Changes to a minibinder against a Terrabacteria ATP-binding protein

The starting design is a 66-residue minibinder with four helices, and it lays the first across a basic surface of its target, an ATP-binding protein from the Terrabacteria group. All structures and outcomes here are computed predictions, plausible but untested by experiment.

The target, possibly one domain of the protein: MSRLDSETKRKLREMGVPALVDALDVQDDTLTLGMVFEERIKLAVDDAHAAFTHSKVEGLIRRAGLRYPNADLRRLDLVEQRGLDRGVIAQLGTCQFIARQQNVVFQGFTGSGKSYLGSALAKQACVHRYRAHYIRMPDLEESWAAARDRAAGKEKWLRKYAAFTLLVIDEWLLDQPSDDVRSMLLELLERRYDAASTVFCTQYAKKDWHQRLGSGVHADAIMDRIVHNTLWIETGSTNMREHTAATS

The starting binder: DEFEDEVDMADDLLYEFMFVRDSDPTAGDMEDFLRDVFGDDLDAIFAELRRRGSFHFSLFMRRLNA

Computed backbone of the complex, before any changes:
């Protein structure tokens, strides 16, 4: 097959399918010899769609702010030898929890394992073409503080962080939040309630969260916005009965 | 560069609304959401998306103006 002429390429680009132009232009006549037209166009469309999707996913990953850009859910069993069920990891990898606006809590000991997991899950969401963002709690607080100093900066900040389809907050409650931060968390989590998925990576068990959030009305309100629709995943999830029995 | 980040965010949101989420928002719903997120900056963002020739934006504008 001869290369497309300039006018045909121009028409396809005008119609918004430049990746298809590139796919058709590079088809090797010897590799497609014996293919009917339908097979050749399918091959070109599949190639163009793959290139388009790859470019989109790369952009999403780049903008996600991943701490570990090379993180991969398929390698979590190499990082967490005894803590994670392969079935649970496979279920998270489908991103169905995102489609259902469910939250996820990863609870366990402090270490790079949780940060890797947070990055890997955010990356997986990007692979599924969701807008994901990973941030450590101290960096979230610093970003909030910077926004307070600008006109209308608080409202713009809240809208930005509420709009991420998946928001991964690492180091959740490592430090107790200030009054200003608790007020921001309440408003942010209210906006995200039943609208978007939030992942919390923390070493603290659910029973400790109320106190670390400062107790009282703000702590109750924040907890209510988190736990309603939440998948709780703990270190040693294959041994959950022993852990739960110890706390009950 | 902050503006470029906001333009990229808007493009990603349009793509997600149109092709990824299982909801089916109207063009008006999408505009209302983008206006809520970007406020007064949205007109400049739309102008840049138009200049880039974004397909998602072109489709969105046709739906909005229908």
């Amino acid at each position: 097959m001869s290369r497309l002429d300039s006018e045909t390429k121009r028409k396809l680009r005008e119609m918004g399918v430049p990746a298809l132009v590139d796919a058709l232009d590079v088809q090797d006549d010897t590799l497609t010899l014996g293919m009917v037209f339908e097979e050749r166009i399918k091959l070109a469309v599949d190639d163009a769609h793959a290139a388009f999707t790859h470019s989109k996913v790369e952009g999403l990953i780049r903008r996600a702010g991943l701490r570990y850009p090379n993180a991969d859910l398929r390698r979590l069993d190499l990082v967490e030898q005894r803590g994670l069920d392969r079935g649970v990891i496979a279920q998270l990898g489908t991103c169905q929890f995102i489609a259902r606006q469910q939250n996820v809590v990863f609870q366990g000991f402090t270490g790079s394992g949780k940060s890797y997991l947070g990055s890997a899950l955010a990356k997986q969401a990007c692979v599924h073409r969701y807008r994901a963002h990973y941030i450590r709690m101290p960096d979230l607080e610093e970003s909030w503080a910077a926004a307070r100093d600008r006109a209308a900066g608080k409202e713009k900040w809240l809208r930005k962080y509420a709009a991420f389809t998946l928001l991964v907050i690492d180091e959740w409650l490592l430090d107790q939040p200030s009054d200003d931060v608790r007020s921001m968390l309440l408003e942010l989590l209210e906006r995200r309630y039943d609208a978007a998925s939030t992942v919390f990576c923390t070493q603290y068990a659910k029973k400790d969260w109320h106190q670390r959030l400062g107790s009282g009305v703000h702590a109750d309100a924040i907890m209510d916005r988190i736990v309603h629709n939440t998948l709780w995943i703990e270190t040693g999830s294959t041994n959950m009965r022993e852990h739960t029995a110890a706390t009950s | 560069d902050e503006f470029e980040d906001e333009v990229d965010m808007a493009d990603d949101l349009l793509y997600e609304f149109m092709f990824v989420r299982d909801s089916d928002p109207t063009a008006g719903d999408m505009e209302d959401f983008l206006r809520d997120v970007f406020g007064d900056d949205l007109d400049a963002i739309f102008a840049e998306l138009r200049r880039r020739g974004s397909f998602h934006f072109s489709l969105f504008m046709r739906r909005l103006n229908a």

Along helix 1, the binder's E6, D11 and D12 form salt bridges among the target's K156, K56 and R63, while its Y15, E16 and V20 meet the target loop running from R129 to R131. The other helices add scattered contacts. Each step modifies the best design so far, called the reference.

We begin with L13I, at a helix 1 leucine that rests against the target's R131. The result is a far tighter predicted binder than the start, and it becomes the reference. Isoleucine still touches R131, but that arginine now leaves the binder's M9, forms a salt bridge with its E16 and lies near its like-charged R21. The beta-branched side chain may settle the arginine where it can pair with the glutamate.

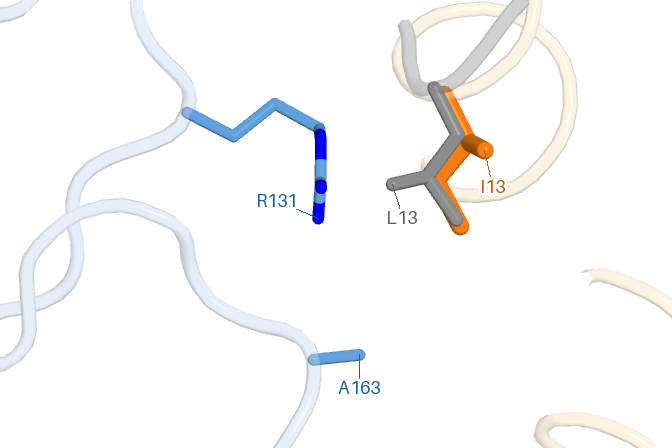
L13I beside target R131 and A163, with the old side chain gray, the new one orange and target residues blue. In every panel, a dashed line is a polar contact in that particular model; the description keeps to bonds found in a majority of the models.

Next comes E6D+D8F in helix 1, where E6 pairs with the target's K156 and D8 lies against its R63. The computed outcome is an improvement, and both changes are kept. D6 bridges to both K156 and K160 of the target, F8 stays on R63, and the binder's E2 and V37 also reach K160. Better engagement of the lysines could explain the gain, though neither change is tested alone.

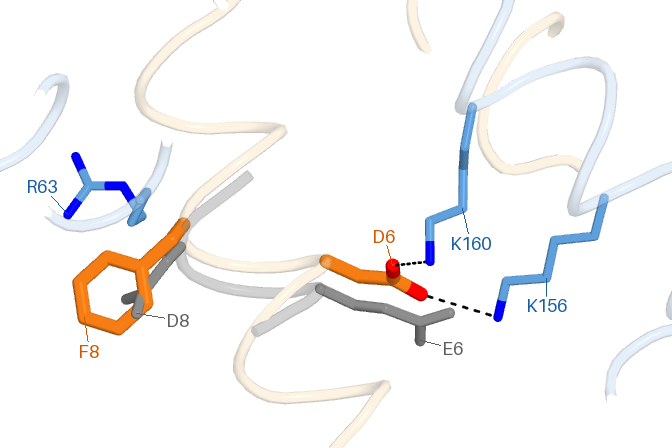
E6D+D8F with target R63, K156 and K160.

V37E replaces a helix 2 valine nestled against the target's K160 and A163. This variant is predicted to associate far less readily than the reference and is dropped. No reliable bound arrangement emerges. Basic as the neighborhood is, an alanine methyl and a lysine's hydrocarbon stem probably make poor surroundings for a carboxylate.

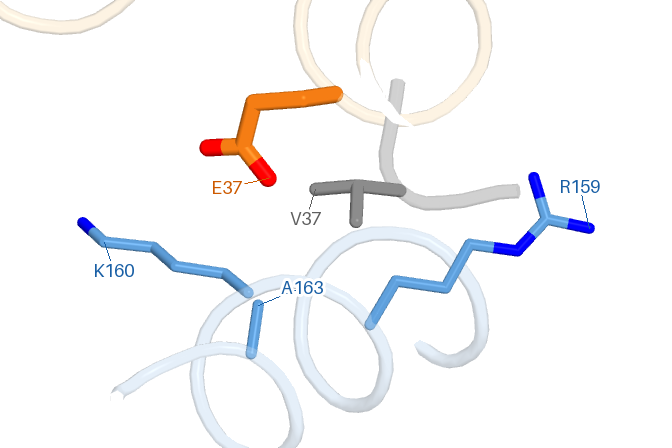
V37E with target R159, K160 and A163.

Y15P replaces the helix 1 tyrosine that lies across the target's F52, K56 and R129 and hydrogen bonds to that arginine. With it applied, modelled binding is greatly reduced, so the tyrosine stays. Proline touches F52 and K56 but loses R129, and the binder sits differently. Both the missing ring and proline's strain on the helix could contribute.

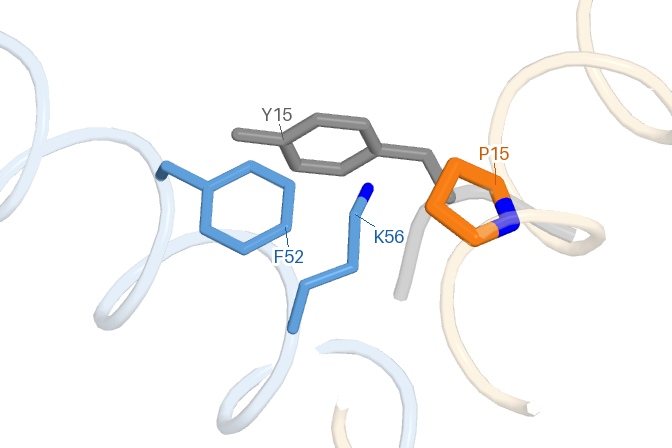
Y15P with target F52 and K56, the old binder superimposed on the new pose.

In helix 4, F55P removes a ring that leans on the target's G16. The predicted effect is favorable, and the proline joins the reference. It has no consistent partner on the target, and the binder's M9 loses a contact with the target's F164, so the contacts do not explain the gain.

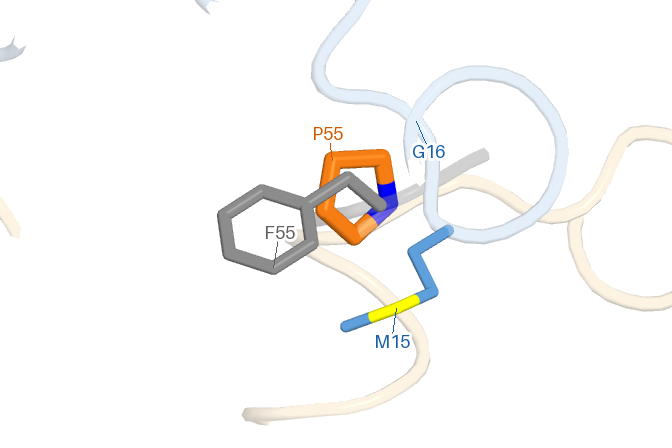
F55P with target M15 and G16.

I13E puts an acid in place of the isoleucine beside the target's R131. This binder is expected to bind far less avidly than the reference and is set aside. It cannot be placed on the target with confidence. Although glutamate looks like a natural partner for arginine, the site seems to need nonpolar support, which isoleucine supplies better than leucine.

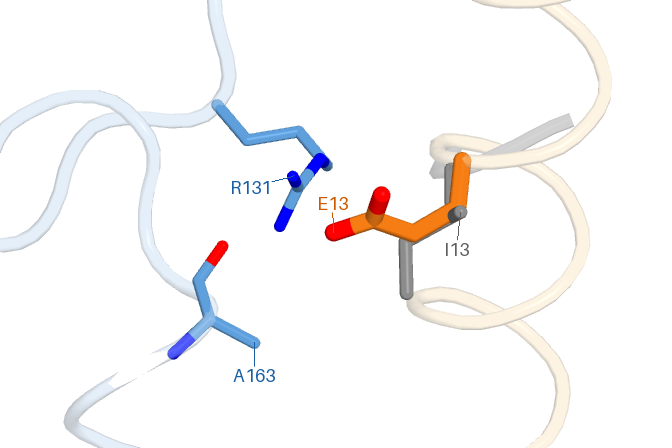
I13E with target R131 and A163, the variant superimposed on the earlier design's pose.

F8N exchanges the ring lying on the target's R63 for a small amide. The resulting binder is predicted to be about as tight as the reference, which keeps F8. Asparagine rests on the same arginine, suggesting that this contact does not need an aromatic ring.

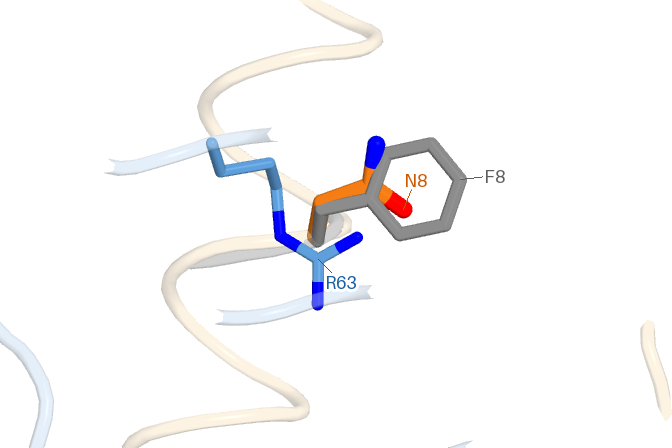
F8N with target R63.

D36Y alters a helix 2 aspartate that has a backbone hydrogen bond with the target's R159. The computed outcome is essentially no change, and D36 stays. Tyrosine preserves that bond, lies along R159 and hydrogen bonds to the target's R191, while the binder's P55 meets the target's G16. These additions may be too exposed to count for much.

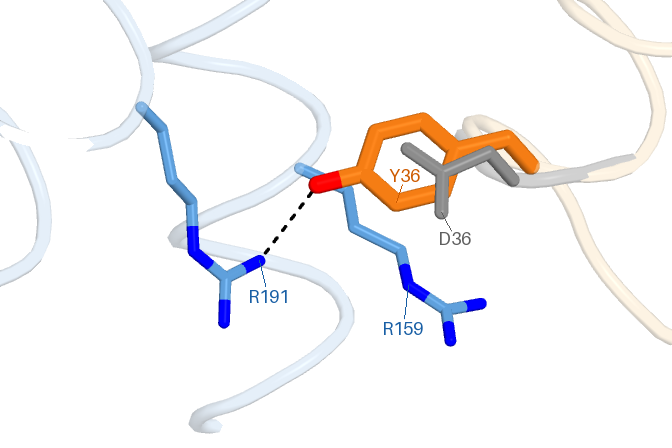
D36Y with target R159 and R191.

D6S+D41N neutralizes two acids: D6, paired with the target's K156 and K160, and D41 in helix 3, paired with K156. The variant is predicted to associate less readily than the reference and is not kept. S6 finds no lasting contact, N41 only grazes K156, and the binder's E2 and V37 let go of K160. Lost charge pairing is the likely cost, though its division between the changes is unknown.

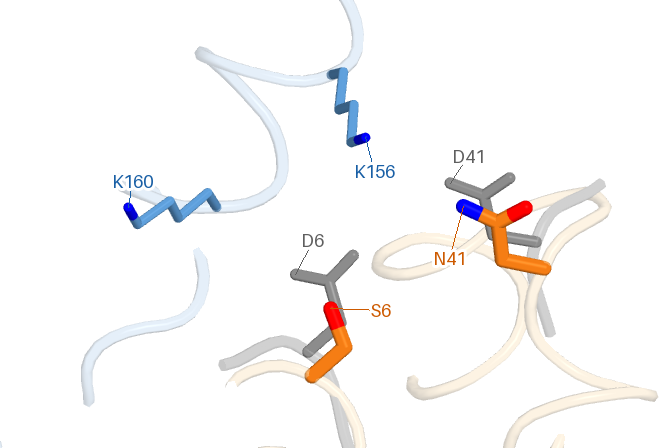
D6S+D41N with target K156 and K160.

V37S shrinks the valine that sits against the target's K160 and A163 and, in this reference, has a backbone hydrogen bond with its R159. With serine there, predicted binding is reduced, so valine remains. S37 merely brushes R159 and A163. The binder's M9 picks up A163, but its E2 and D6 lose their bridges to K160. Together with V37E, this points to a need for nonpolar bulk here.

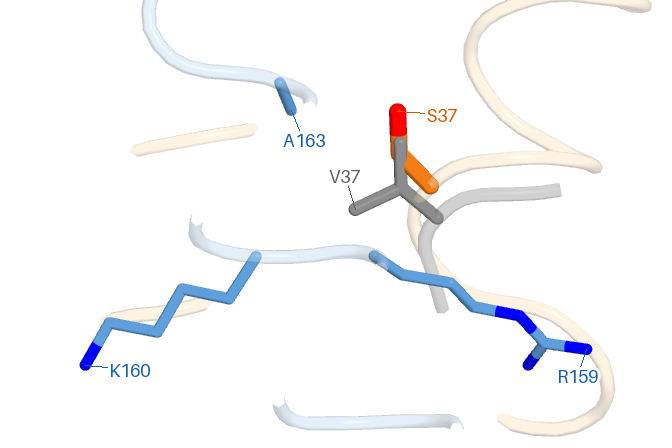
V37S with target R159, K160 and A163.

E16Y+V37Y replaces that same valine along with the helix 1 glutamate, which touches the target's Y130, hydrogen bonds to its T165 and the R131 backbone, and pairs with the R131 side chain. The modelled effect is strongly unfavorable, and the pair is discarded. There is no trustworthy pose to inspect. Losing the glutamate's network could be responsible, as could crowding by either ring.

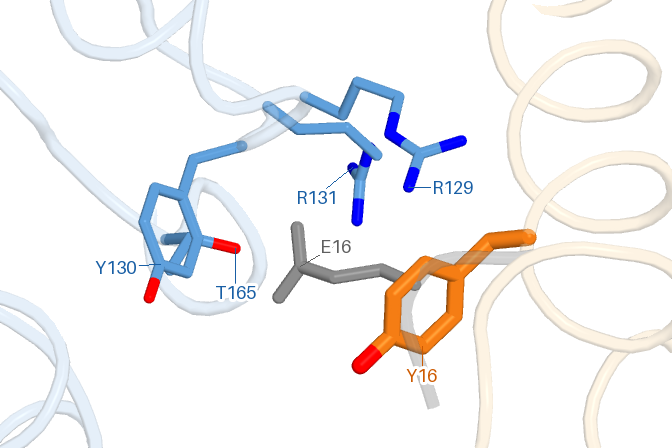
E16Y with target R129, Y130, R131 and T165.

F8Q+L59E changes the ring on the target's R63 and a helix 4 leucine with no regular target contact. This binder is expected to bind more avidly than the reference and takes its place. Q8 stays on R63, and E59 gains no steady partner. The target's K56, however, gives up its salt bridge with the binder's D12 and now touches and hydrogen bonds to the binder's H56. The benefit may therefore be indirect, and neither change can take sole credit.

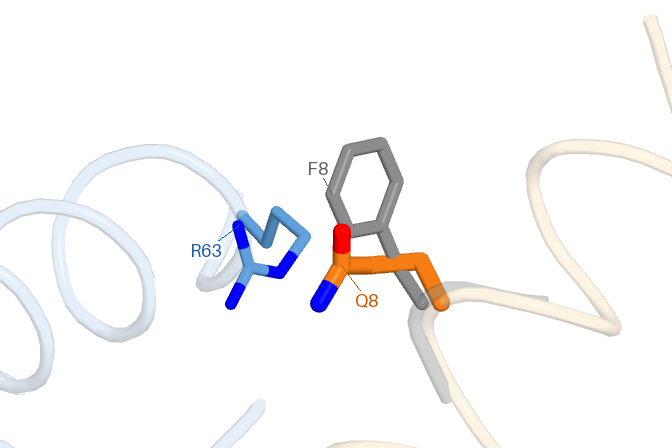
F8Q with target R63.

E2D shortens the acid near the start of helix 1 that bridges to the target's K156 and K160. The result is about as tight a predicted binder as the reference, so E2 is retained. D2 loses both bridges and just skims the target's R150. Perhaps the binder's D6 and D41 already satisfy the lysines well enough.

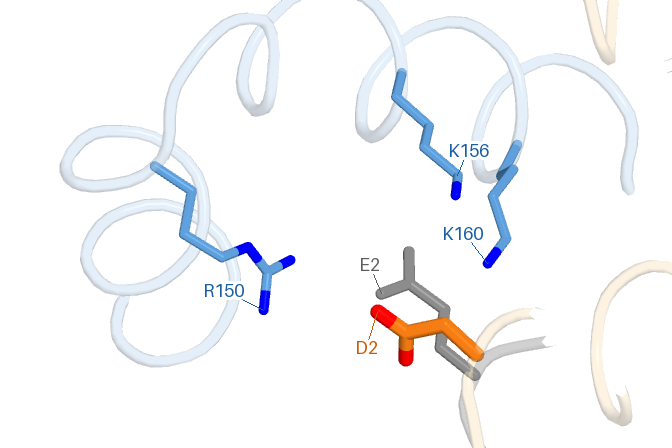
E2D with target R150, K156 and K160.

E2L+E16K removes that same acid and reverses the charge facing the target's Y130, R131 and T165. The computed outcome is a steep decline, and the reference stands. The binder adopts another pose, with L2 at the target's R67 and R136, and K16 at its V79 and E80. Repulsion between the new lysine and R131 plausibly disfavors the original site, although E2L may contribute.

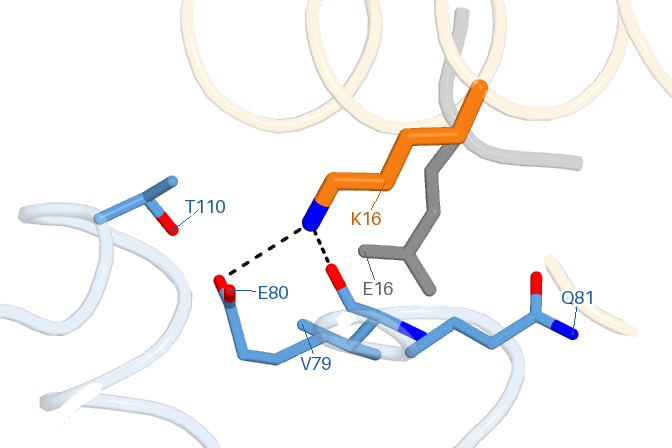
E16K with target V79, E80, Q81 and T110, the old binder superimposed on the new pose.

P25E replaces a binder loop proline that has no persistent contact with the target. The variant is predicted to associate less readily than the reference, so proline is kept. Glutamate finds no partner either, leaving the contacts silent on the cause. The proline may help shape the loop between helices 1 and 2.

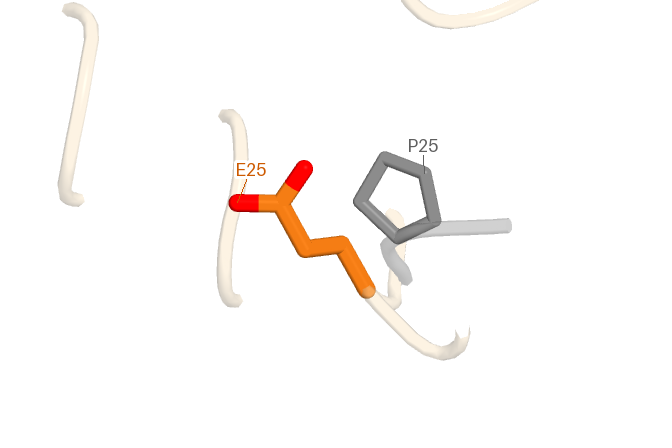
P25E, with no target residue near enough to draw.

The best design overall is the reference reached with F8Q+L59E. Relative to the start it carries E6D+D8Q+L13I+F55P+L59E, and it is predicted to bind far better, with a confidently modelled interface.

Its sequence: DEFEDDVQMADDILYEFMFVRDSDPTAGDMEDFLRDVFGDDLDAIFAELRRRGSPHFSEFMRRLNA

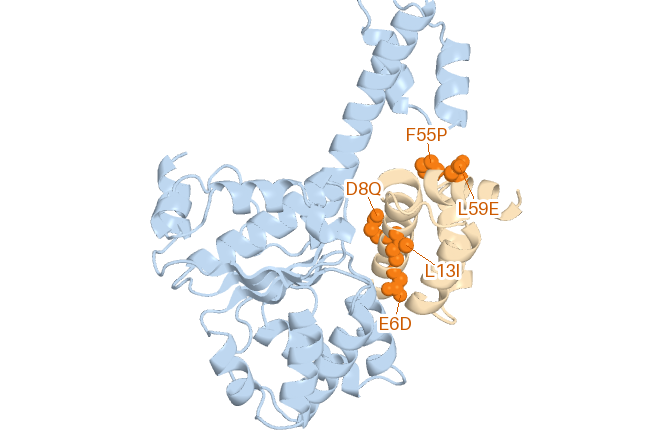
The whole final complex, with the target pale blue, the binder pale orange and side chains that differ from the start as orange spheres.

The predictions favor a binder that brings an acidic helix to this basic surface while keeping key packing positions nonpolar. The interface appears to rest on isoleucine at binder position 13 against the target's R131, tyrosine at 15 across its F52, K56 and R129, glutamate at 16 engaging its R131 and T165, and valine at 37 on its A163. Acids at binder positions 6 and 41 suit the nearby target lysines, whereas 8 accepts a ring or an amide and 2 takes either acid. Proline is favored at 25 and 55, for reasons the contacts leave open. The predictions argue against an acid at 13 or 37, serine at 37, proline at 15, neutralizing 6 and 41 together and, on the evidence of paired changes only, giving up the glutamate at 16.